Client: The target is a putative PhzA/B-like protein: MPTRSAVDVFRQALPALQTGEVQSWLDLCTEDVVFEFPFARPEQPHRVEGRPALAEYLTAVTSRVRLDGLDALETHQTVNPDVAVIEATATGTVAATGEPYRMSYVVVLTLRDGLIARYRDYWNPLHTSDRKAAA

The starting design is an 83-residue minibinder: SKRALIADILAKADNGEPINYFAITKEQYDAMVALYEELVALIAAGGGGGDLEELKKEEKILKDLLYDMAKNPFNASPASRNQ

Predicted starting complex, target first:
Amino acid sequence: MPTRSAVDVFRQALPALQTGEVQSWLDLCTEDVVFEFPFARPEQPHRVEGRPALAEYLTAVTSRVRLDGLDALETHQTVNPDVAVIEATATGTVAATGEPYRMSYVVVLTLRDGLIARYRDYWNPLHTSDRKAAA
Amino acid sequence: SKRALIADILAKADNGEPINYFAITKEQYDAMVALYEELVALIAAGGGGGDLEELKKEEKILKDLLYDMAKNPFNASPASRNQ
């Protein structure tokens, strides 16, 4: 059976992020998949383990932010076909308010047996609201 | 009441205190959305008998909280996950 590269698996999964089809994303993951957020602030989750927790996480994210498109997407296949680096800037809409939402992130994606086993999302923690504007 | 359920969250946001978004429940999130929608409607109607400036301030607080929760979804899953 052909083995797909990590970039190819990411590109197959990408429409699910844009449409909120959580099951399509989960079908590309191992049972023990891990999402990690190394730059999350102390009060934010740093790790989501396993398909059930990931389903809950992805359902919440895709219900709160609708992704409208990508302003930039750069994929970097490493010499290890199971490892890729993804750079993206995504535009979206906050579902509750209709406010424009912008996300920039770097992901290190790791496959095992052709499925996503680790998704390490280095999101930019400075992309928050301006509840208290600095002068 | 919906306002009572989220009163501590609103007070912390108003004071610039850190918010533990991880601890916000789905019920609290739904209350925030409902209050936001109510405030938008009241503001559009010219205040609805309330202080328009105070309504706009509270609307802004909720708008910013809901923006920040887009990255912190853990305890406030939408009803659609029952599919």

How does it sit?

Consultant: Every structure and binding effect here is computed by a predictive model, not measured. The binder's second and third helices lie against the target around Ala96 and Thr97, and binder Asp68 hydrogen-bonds to target Ser129. One binder loop reaches target Pro45, while another meets Tyr57, Arg64 and Trp123.

Client: Round one pairs F22M with Y67L. Loop residue Phe22 touches target Pro45, and Tyr67, in helix three, meets target Val94, Tyr101, Thr128 and Ser129. What happens?

Consultant: The pair is predicted to be tolerated, with no gain, so the start remains the working design. Met22 still touches target Pro45, while Leu67 keeps only Ser129. Neither ring seems essential in this pose.

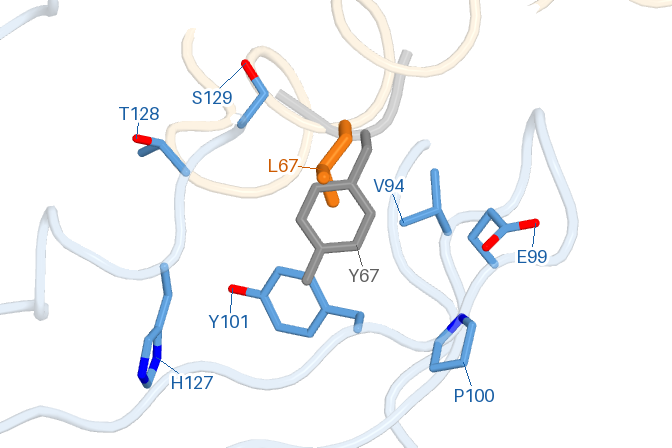
Y67L near target Val94, Tyr101 and Ser129, with the old side chain gray, the new one orange and target residues blue. Throughout, dashed lines are the polar contacts of just the one model drawn; the text follows the consensus of the predictions, so the two can differ.

Client: What about F22P alone, at that same contact with target Pro45?

Consultant: It ranks about level and is not kept. Pro22 leans on target Glu43 instead, perhaps trading one modest contact for another.

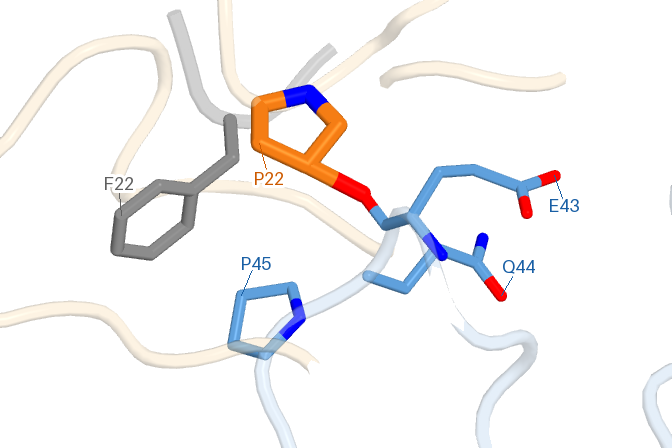
F22P beside target Glu43, Gln44 and Pro45.

Client: Next come N72L and R81T. Loop residue Asn72 makes a backbone hydrogen bond to target Arg64; Arg81, in helix four, has no stable partner.

Consultant: Together they are expected to enhance affinity, and both enter the working design. The pose shifts: Leu72 keeps the bond and adds target Gln44 and Trp123, while binder Tyr21 gains a backbone bond with target Glu43. Thr81 stays unengaged. Leucine against an aromatic ring plausibly helps, but neither swap is isolated.

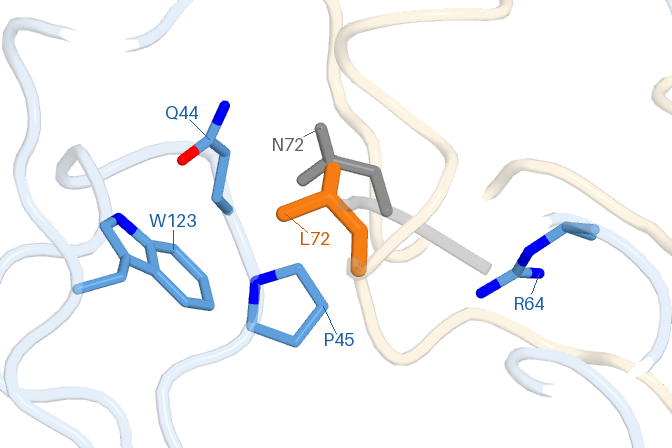
N72L among target Gln44, Arg64 and Trp123.

Client: And Y67W? Tyr67 now touches target Val94, Glu99, Tyr101, Thr128, Ser129 and Lys132, and hydrogen-bonds to Arg102's backbone.

Consultant: That ranks lower and is dropped. Trp67 reaches target Met103, His127 and Arg131 but lacks the hydrogen bond, and binder Asp64 loses its salt bridge to target Lys132. The wider ring may crowd its neighbours.

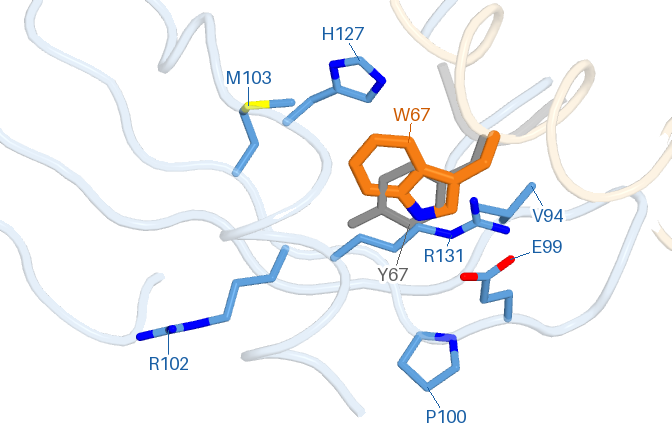
Y67W near target Val94, Arg102, Met103 and His127.

Client: Round five combines D68E, K71Q and S77L. Asp68 bonds to target Ser129. Loop residue Lys71 forms a salt bridge with target Asp121, touches Trp123 and bonds through its backbone to Tyr57. Ser77, in helix four, has no lasting contact.

Consultant: The trio is expected to reduce affinity, so none carries forward. In a shifted pose, Glu68 bonds to target His127 instead, Gln71 meets target Tyr101 and His127, and Leu77 only grazes the surface. Losing the Ser129 bonds may matter, though the effects cannot be separated.

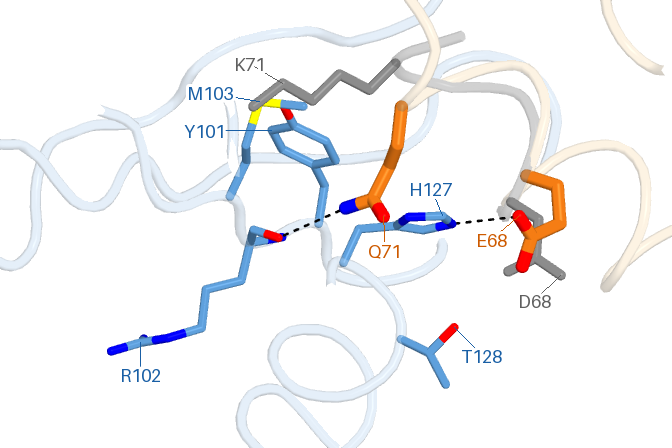
K71Q and D68E near target Tyr101 and His127, with the old binder overlaid on the new pose.

Client: Suppose K71Q, replacing that same lysine, comes with I61K and N75A? Neither Ile61 in helix three nor Asn75 in helix four has a regular target partner.

Consultant: This set ranks higher and becomes the working design. The binder resettles, with Gln71 touching target His127 and bonding through its backbone to Trp123. Ala75 brushes target Leu17 and Leu58, Lys61 stays free, and binder Phe22 gains target Tyr57 and Trp123. The salt bridge appears dispensable here, and a small alanine may let helix four approach, but the credit belongs to the set.

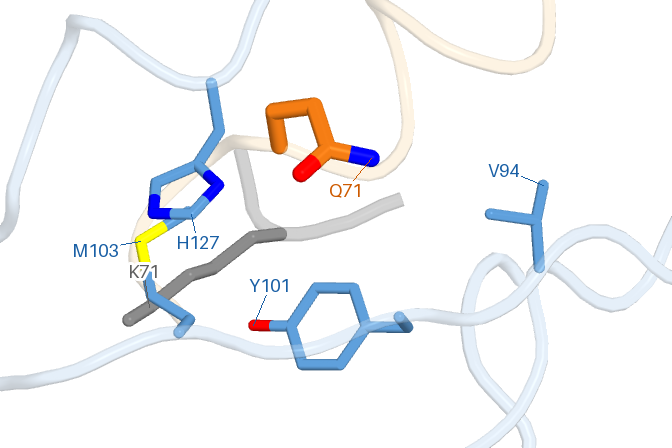
K71Q near target Tyr101, Met103 and His127, with the old binder overlaid on the new pose.

Client: How does N20Y fare? Asn20 sits in a loop against target Glu43.

Consultant: It is predicted to be very damaging and is discarded. Tyr20 finds target Gln44, Pro125 and Thr128, but the binder moves and its Phe22 loses target Pro45 and Tyr57. Accommodating the new ring probably displaces the loop.

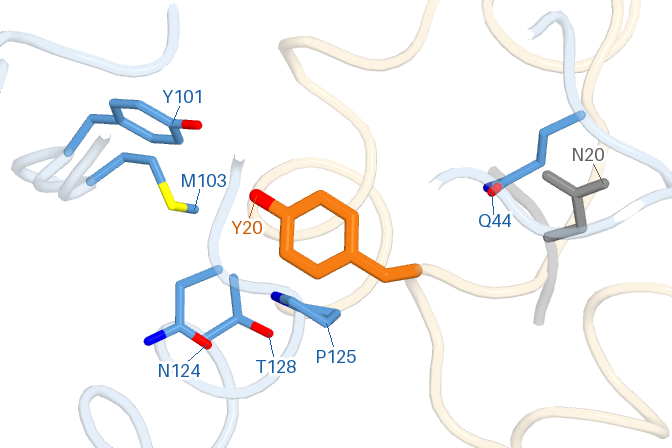
N20Y near target Gln44, Pro125 and Thr128, with the old binder overlaid on the new pose.

Client: Round eight is F22A. Phe22 now contacts target Phe37, Gln44, Pro45, Tyr57 and Trp123.

Consultant: This ranks far lower, so phenylalanine stays. Ala22 retains only target Pro45, and the pose changes. The position was forgiving when Pro45 was its sole partner; among aromatic neighbours, it seems to need its ring.

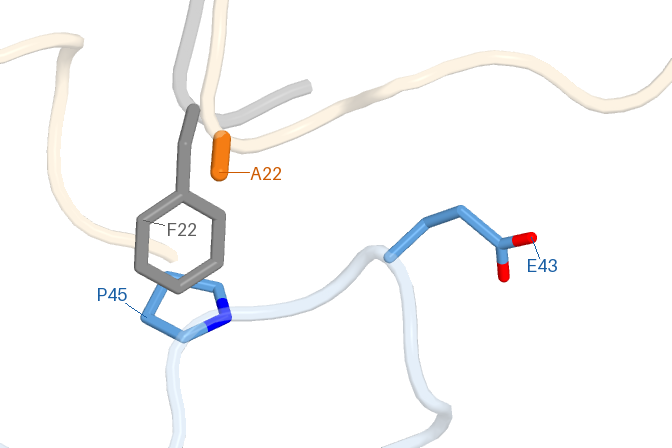
F22A beside target Glu43 and Pro45, with the old binder overlaid on the new pose.

Client: What of Q71E with P73L? Gln71 engages target Trp123 and His127. Pro73, in the same loop, rests against target Phe37 and Trp123, with a backbone bond to Tyr57.

Consultant: They are expected to reduce affinity sharply and are not kept. In the altered pose, Glu71 makes only faint contact, while Leu73 meets target Phe37, Tyr57 and Val61 but misses Trp123. Binder Phe22 loses that tryptophan too. Either the added charge or the lost proline rigidity could be responsible.

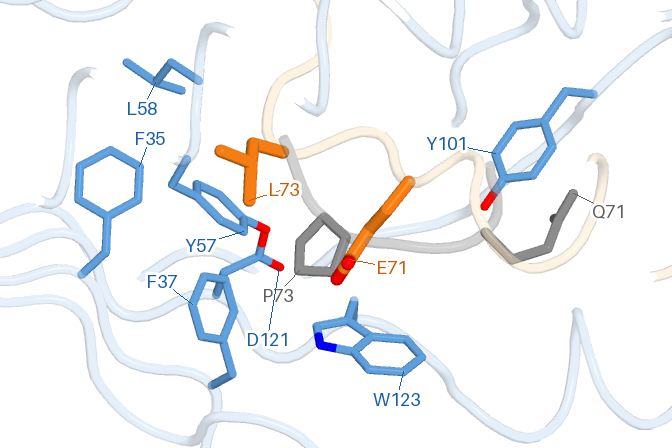
P73L and Q71E among target Phe37, Tyr57, Tyr101 and Trp123.

Client: And P73M alone, replacing the proline against target Phe37 and Trp123?

Consultant: It ranks much lower, and proline remains. The binder shifts, and Met73 keeps the backbone bond to target Tyr57 but neither ring contact. Proline's compact, rigid shape likely fits those aromatics and sets the loop's course.

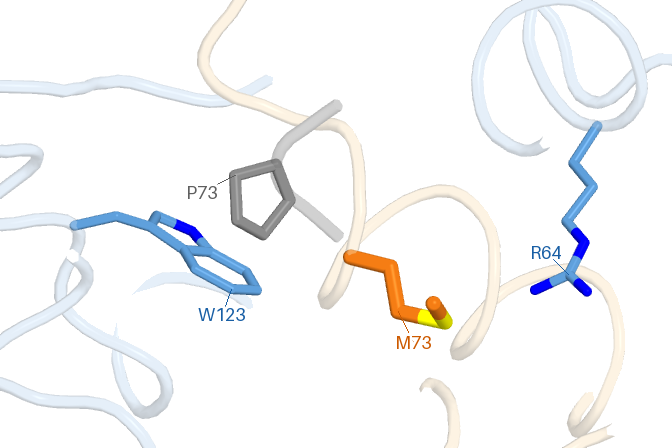
P73M near target Arg64 and Trp123, with the old binder overlaid on the new pose.

Client: Round eleven brings L72E and A79S. Leu72 now only skims target Gln44, Arg64, Tyr101 and Trp123; Ala79, in helix four, grazes target Leu14 and Gln18.

Consultant: The pair is predicted to be severely damaging and is set aside. Glu72 gains a salt bridge to target Arg41 and a hydrogen bond to Gln44, while Ser79 has no firm contact. The pose moves, and binder Phe22 loses target Tyr57 and Trp123. The new polar bonds apparently cannot repay that loss.

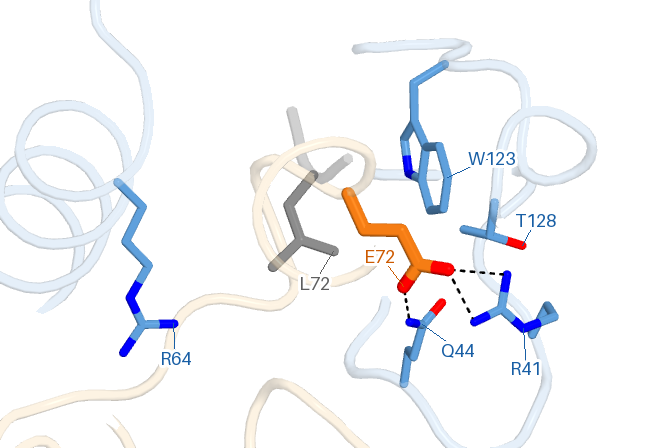
L72E among target Arg41, Gln44 and Trp123.

Client: Then Y36D with F74A? Tyr36, in helix two, touches target Thr97. Phe74, in helix four, lightly meets target Tyr57, Val61 and Thr62.

Consultant: That variant ranks far lower and is dropped. It cannot be placed reliably on the target, so there are no new contacts to explain the result or apportion blame.

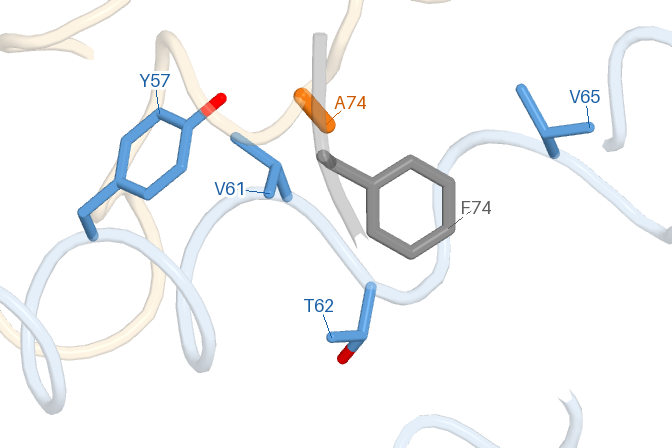
F74A near target Tyr57, Val61 and Thr62, with the variant overlaid on the earlier pose.

Client: What does V33A do? Val33, in helix two, lies against target Ala96.

Consultant: It is expected to reduce affinity greatly, so valine stays. Ala33 hardly reaches target Ala96, the pose shifts, and binder Asn20 and Gln71 lose contacts. This small hydrophobic contact may brace the wider interface.

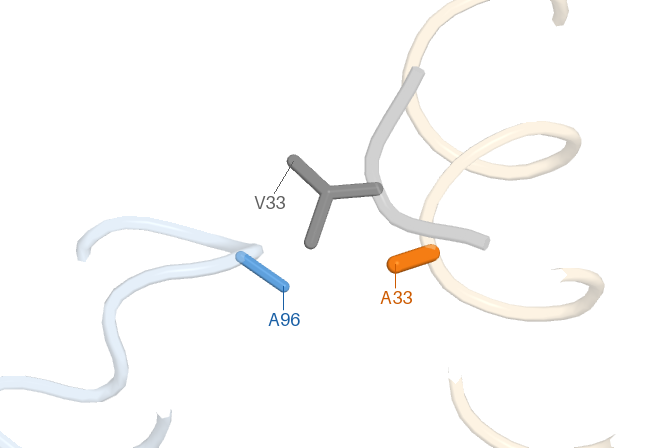
V33A opposite target Ala96.

Client: Round fourteen is P78L. Pro78, in helix four, touches target Leu17 and Gln18.

Consultant: The swap is predicted to be advantageous and joins the working design. Leu78 rests on target Leu17, binder Ile19 and Tyr21 gain backbone bonds to target Gln44, and binder Phe22 adds target Val61. Leucine suits a hydrophobic neighbour and restores the backbone hydrogen that proline lacks, which may help the helix settle.

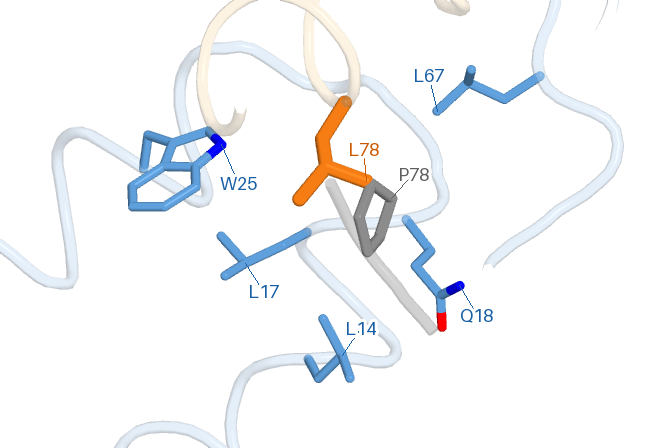
P78L near target Leu14, Leu17 and Gln18, with the old binder overlaid on the new pose.

Client: How about Y67R? Tyr67 currently meets target Val94, Glu99, Thr128, Ser129 and Lys132.

Consultant: Predicted affinity is essentially unchanged, and tyrosine is retained. Arg67 contacts only target Glu99, through a salt bridge that may offset the lost packing.

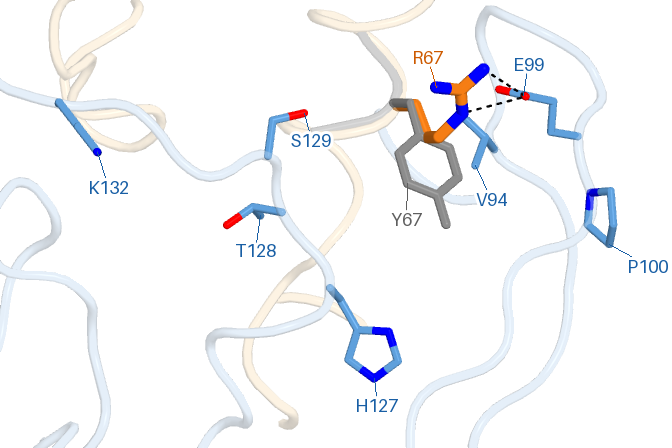
Y67R near target Val94, Glu99 and Lys132.

Client: And T81L? Thr81 now touches target Arg66 and Leu67 and hydrogen-bonds to the backbones of Val65 and Leu67.

Consultant: It ranks lower and is left out. Leu81 touches target Gln18, Leu67 and Asp68 but makes neither bond. Threonine's hydroxyl probably suits this stretch of backbone better than a larger, nonpolar group.

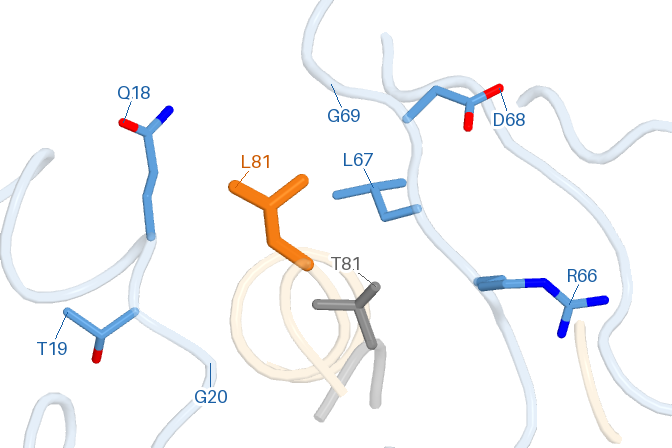
T81L among target Gln18, Arg66, Leu67 and Asp68.

Client: Round seventeen joins F22V and P73Y. Phe22 contacts target Gln44, Pro45, Tyr57, Val61 and Trp123; Pro73 contacts target Phe37 and Trp123.

Consultant: The combination is predicted to be highly damaging and is rejected. In a changed pose, Val22 keeps only target Pro45, and Tyr73 moves to a patch including target Tyr57, Val61 and Arg64. Both abandon target Trp123, a likely cost, though their shares are unknown.

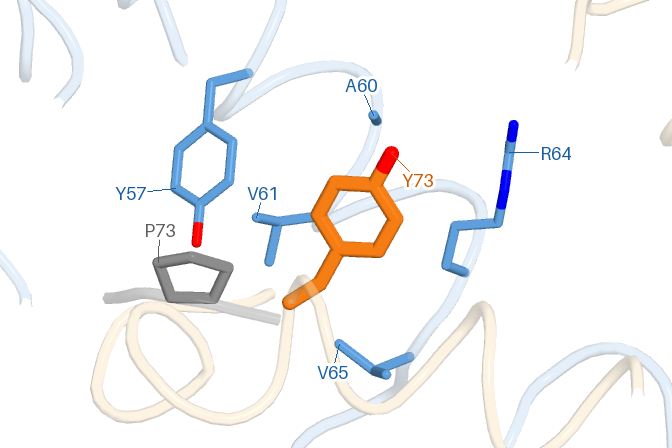
P73Y near target Tyr57, Val61 and Arg64, with the old binder overlaid on the new pose.

Client: What about F74V? Phe74 now sits among target Phe10, Leu70, Ala88, Tyr105 and Val107, with a backbone bond to Asp121.

Consultant: It is expected to reduce affinity and is not adopted. Val74 touches target Val61 and makes a backbone bond to Tyr105, while the shifted binder loses its bonds to target Gln44. Valine is probably too short to fill that hydrophobic pocket.

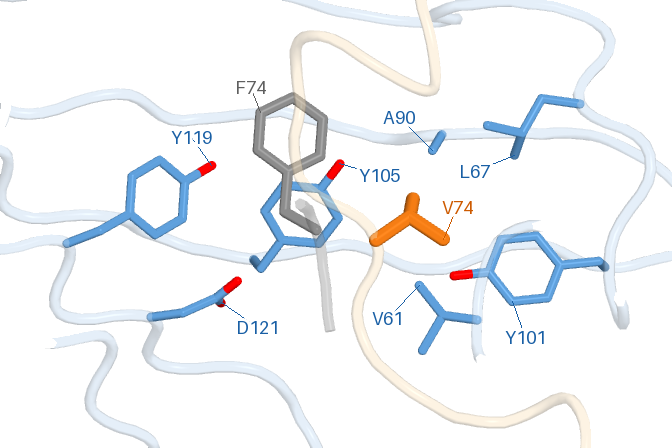
F74V near target Val61, Tyr105 and Asp121.

Client: Which design comes out best overall?

Consultant: The one from round fourteen, carrying I61K, K71Q, N72L, N75A, P78L and R81T. It ranks far higher than the start, with a confidently predicted interface.

Its sequence is: SKRALIADILAKADNGEPINYFAITKEQYDAMVALYEELVALIAAGGGGGDLEELKKEEKKLKDLLYDMAQLPFAASLASTNQ

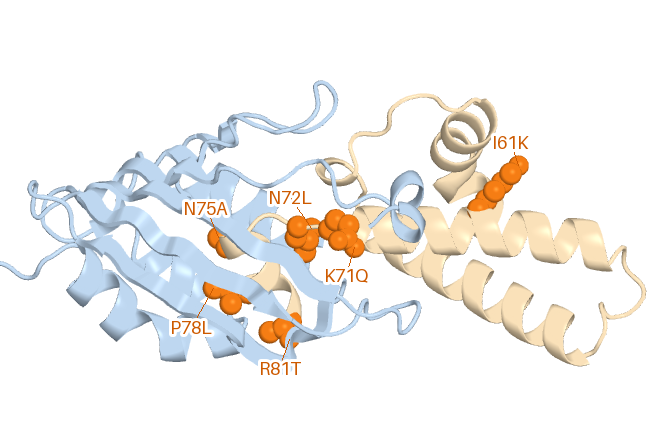
The final complex, with the target pale blue, the binder pale orange and side chains changed from the start as orange spheres.

Client: So what does this target want from a binder?

Consultant: The predictions favor well-fitted hydrophobic side chains: an aromatic Phe22 and a compact Pro73 around target Trp123, a large Phe74 in the pocket by target Phe10 and Val107, Val33 against target Ala96, and leucine over proline at binder position 78. Leu72, Gln71 and the small Ala75 belong to the favored arrangement, though each arrives with other swaps.

They also favor short polar groups that reach target backbone, namely Thr81 and, less certainly, Asp68. Binder position 67 is more forgiving, accepting arginine or, in an early pair, leucine, but not tryptophan.

They disfavor shrinking binder positions 22, 33 or 74 in the later poses, replacing Pro73, or putting tyrosine at 20. Every variant adding a negative charge also ranks far lower, though always alongside another swap. A new contact seldom seems worthwhile if it pulls Phe22 away from the target's aromatic rings.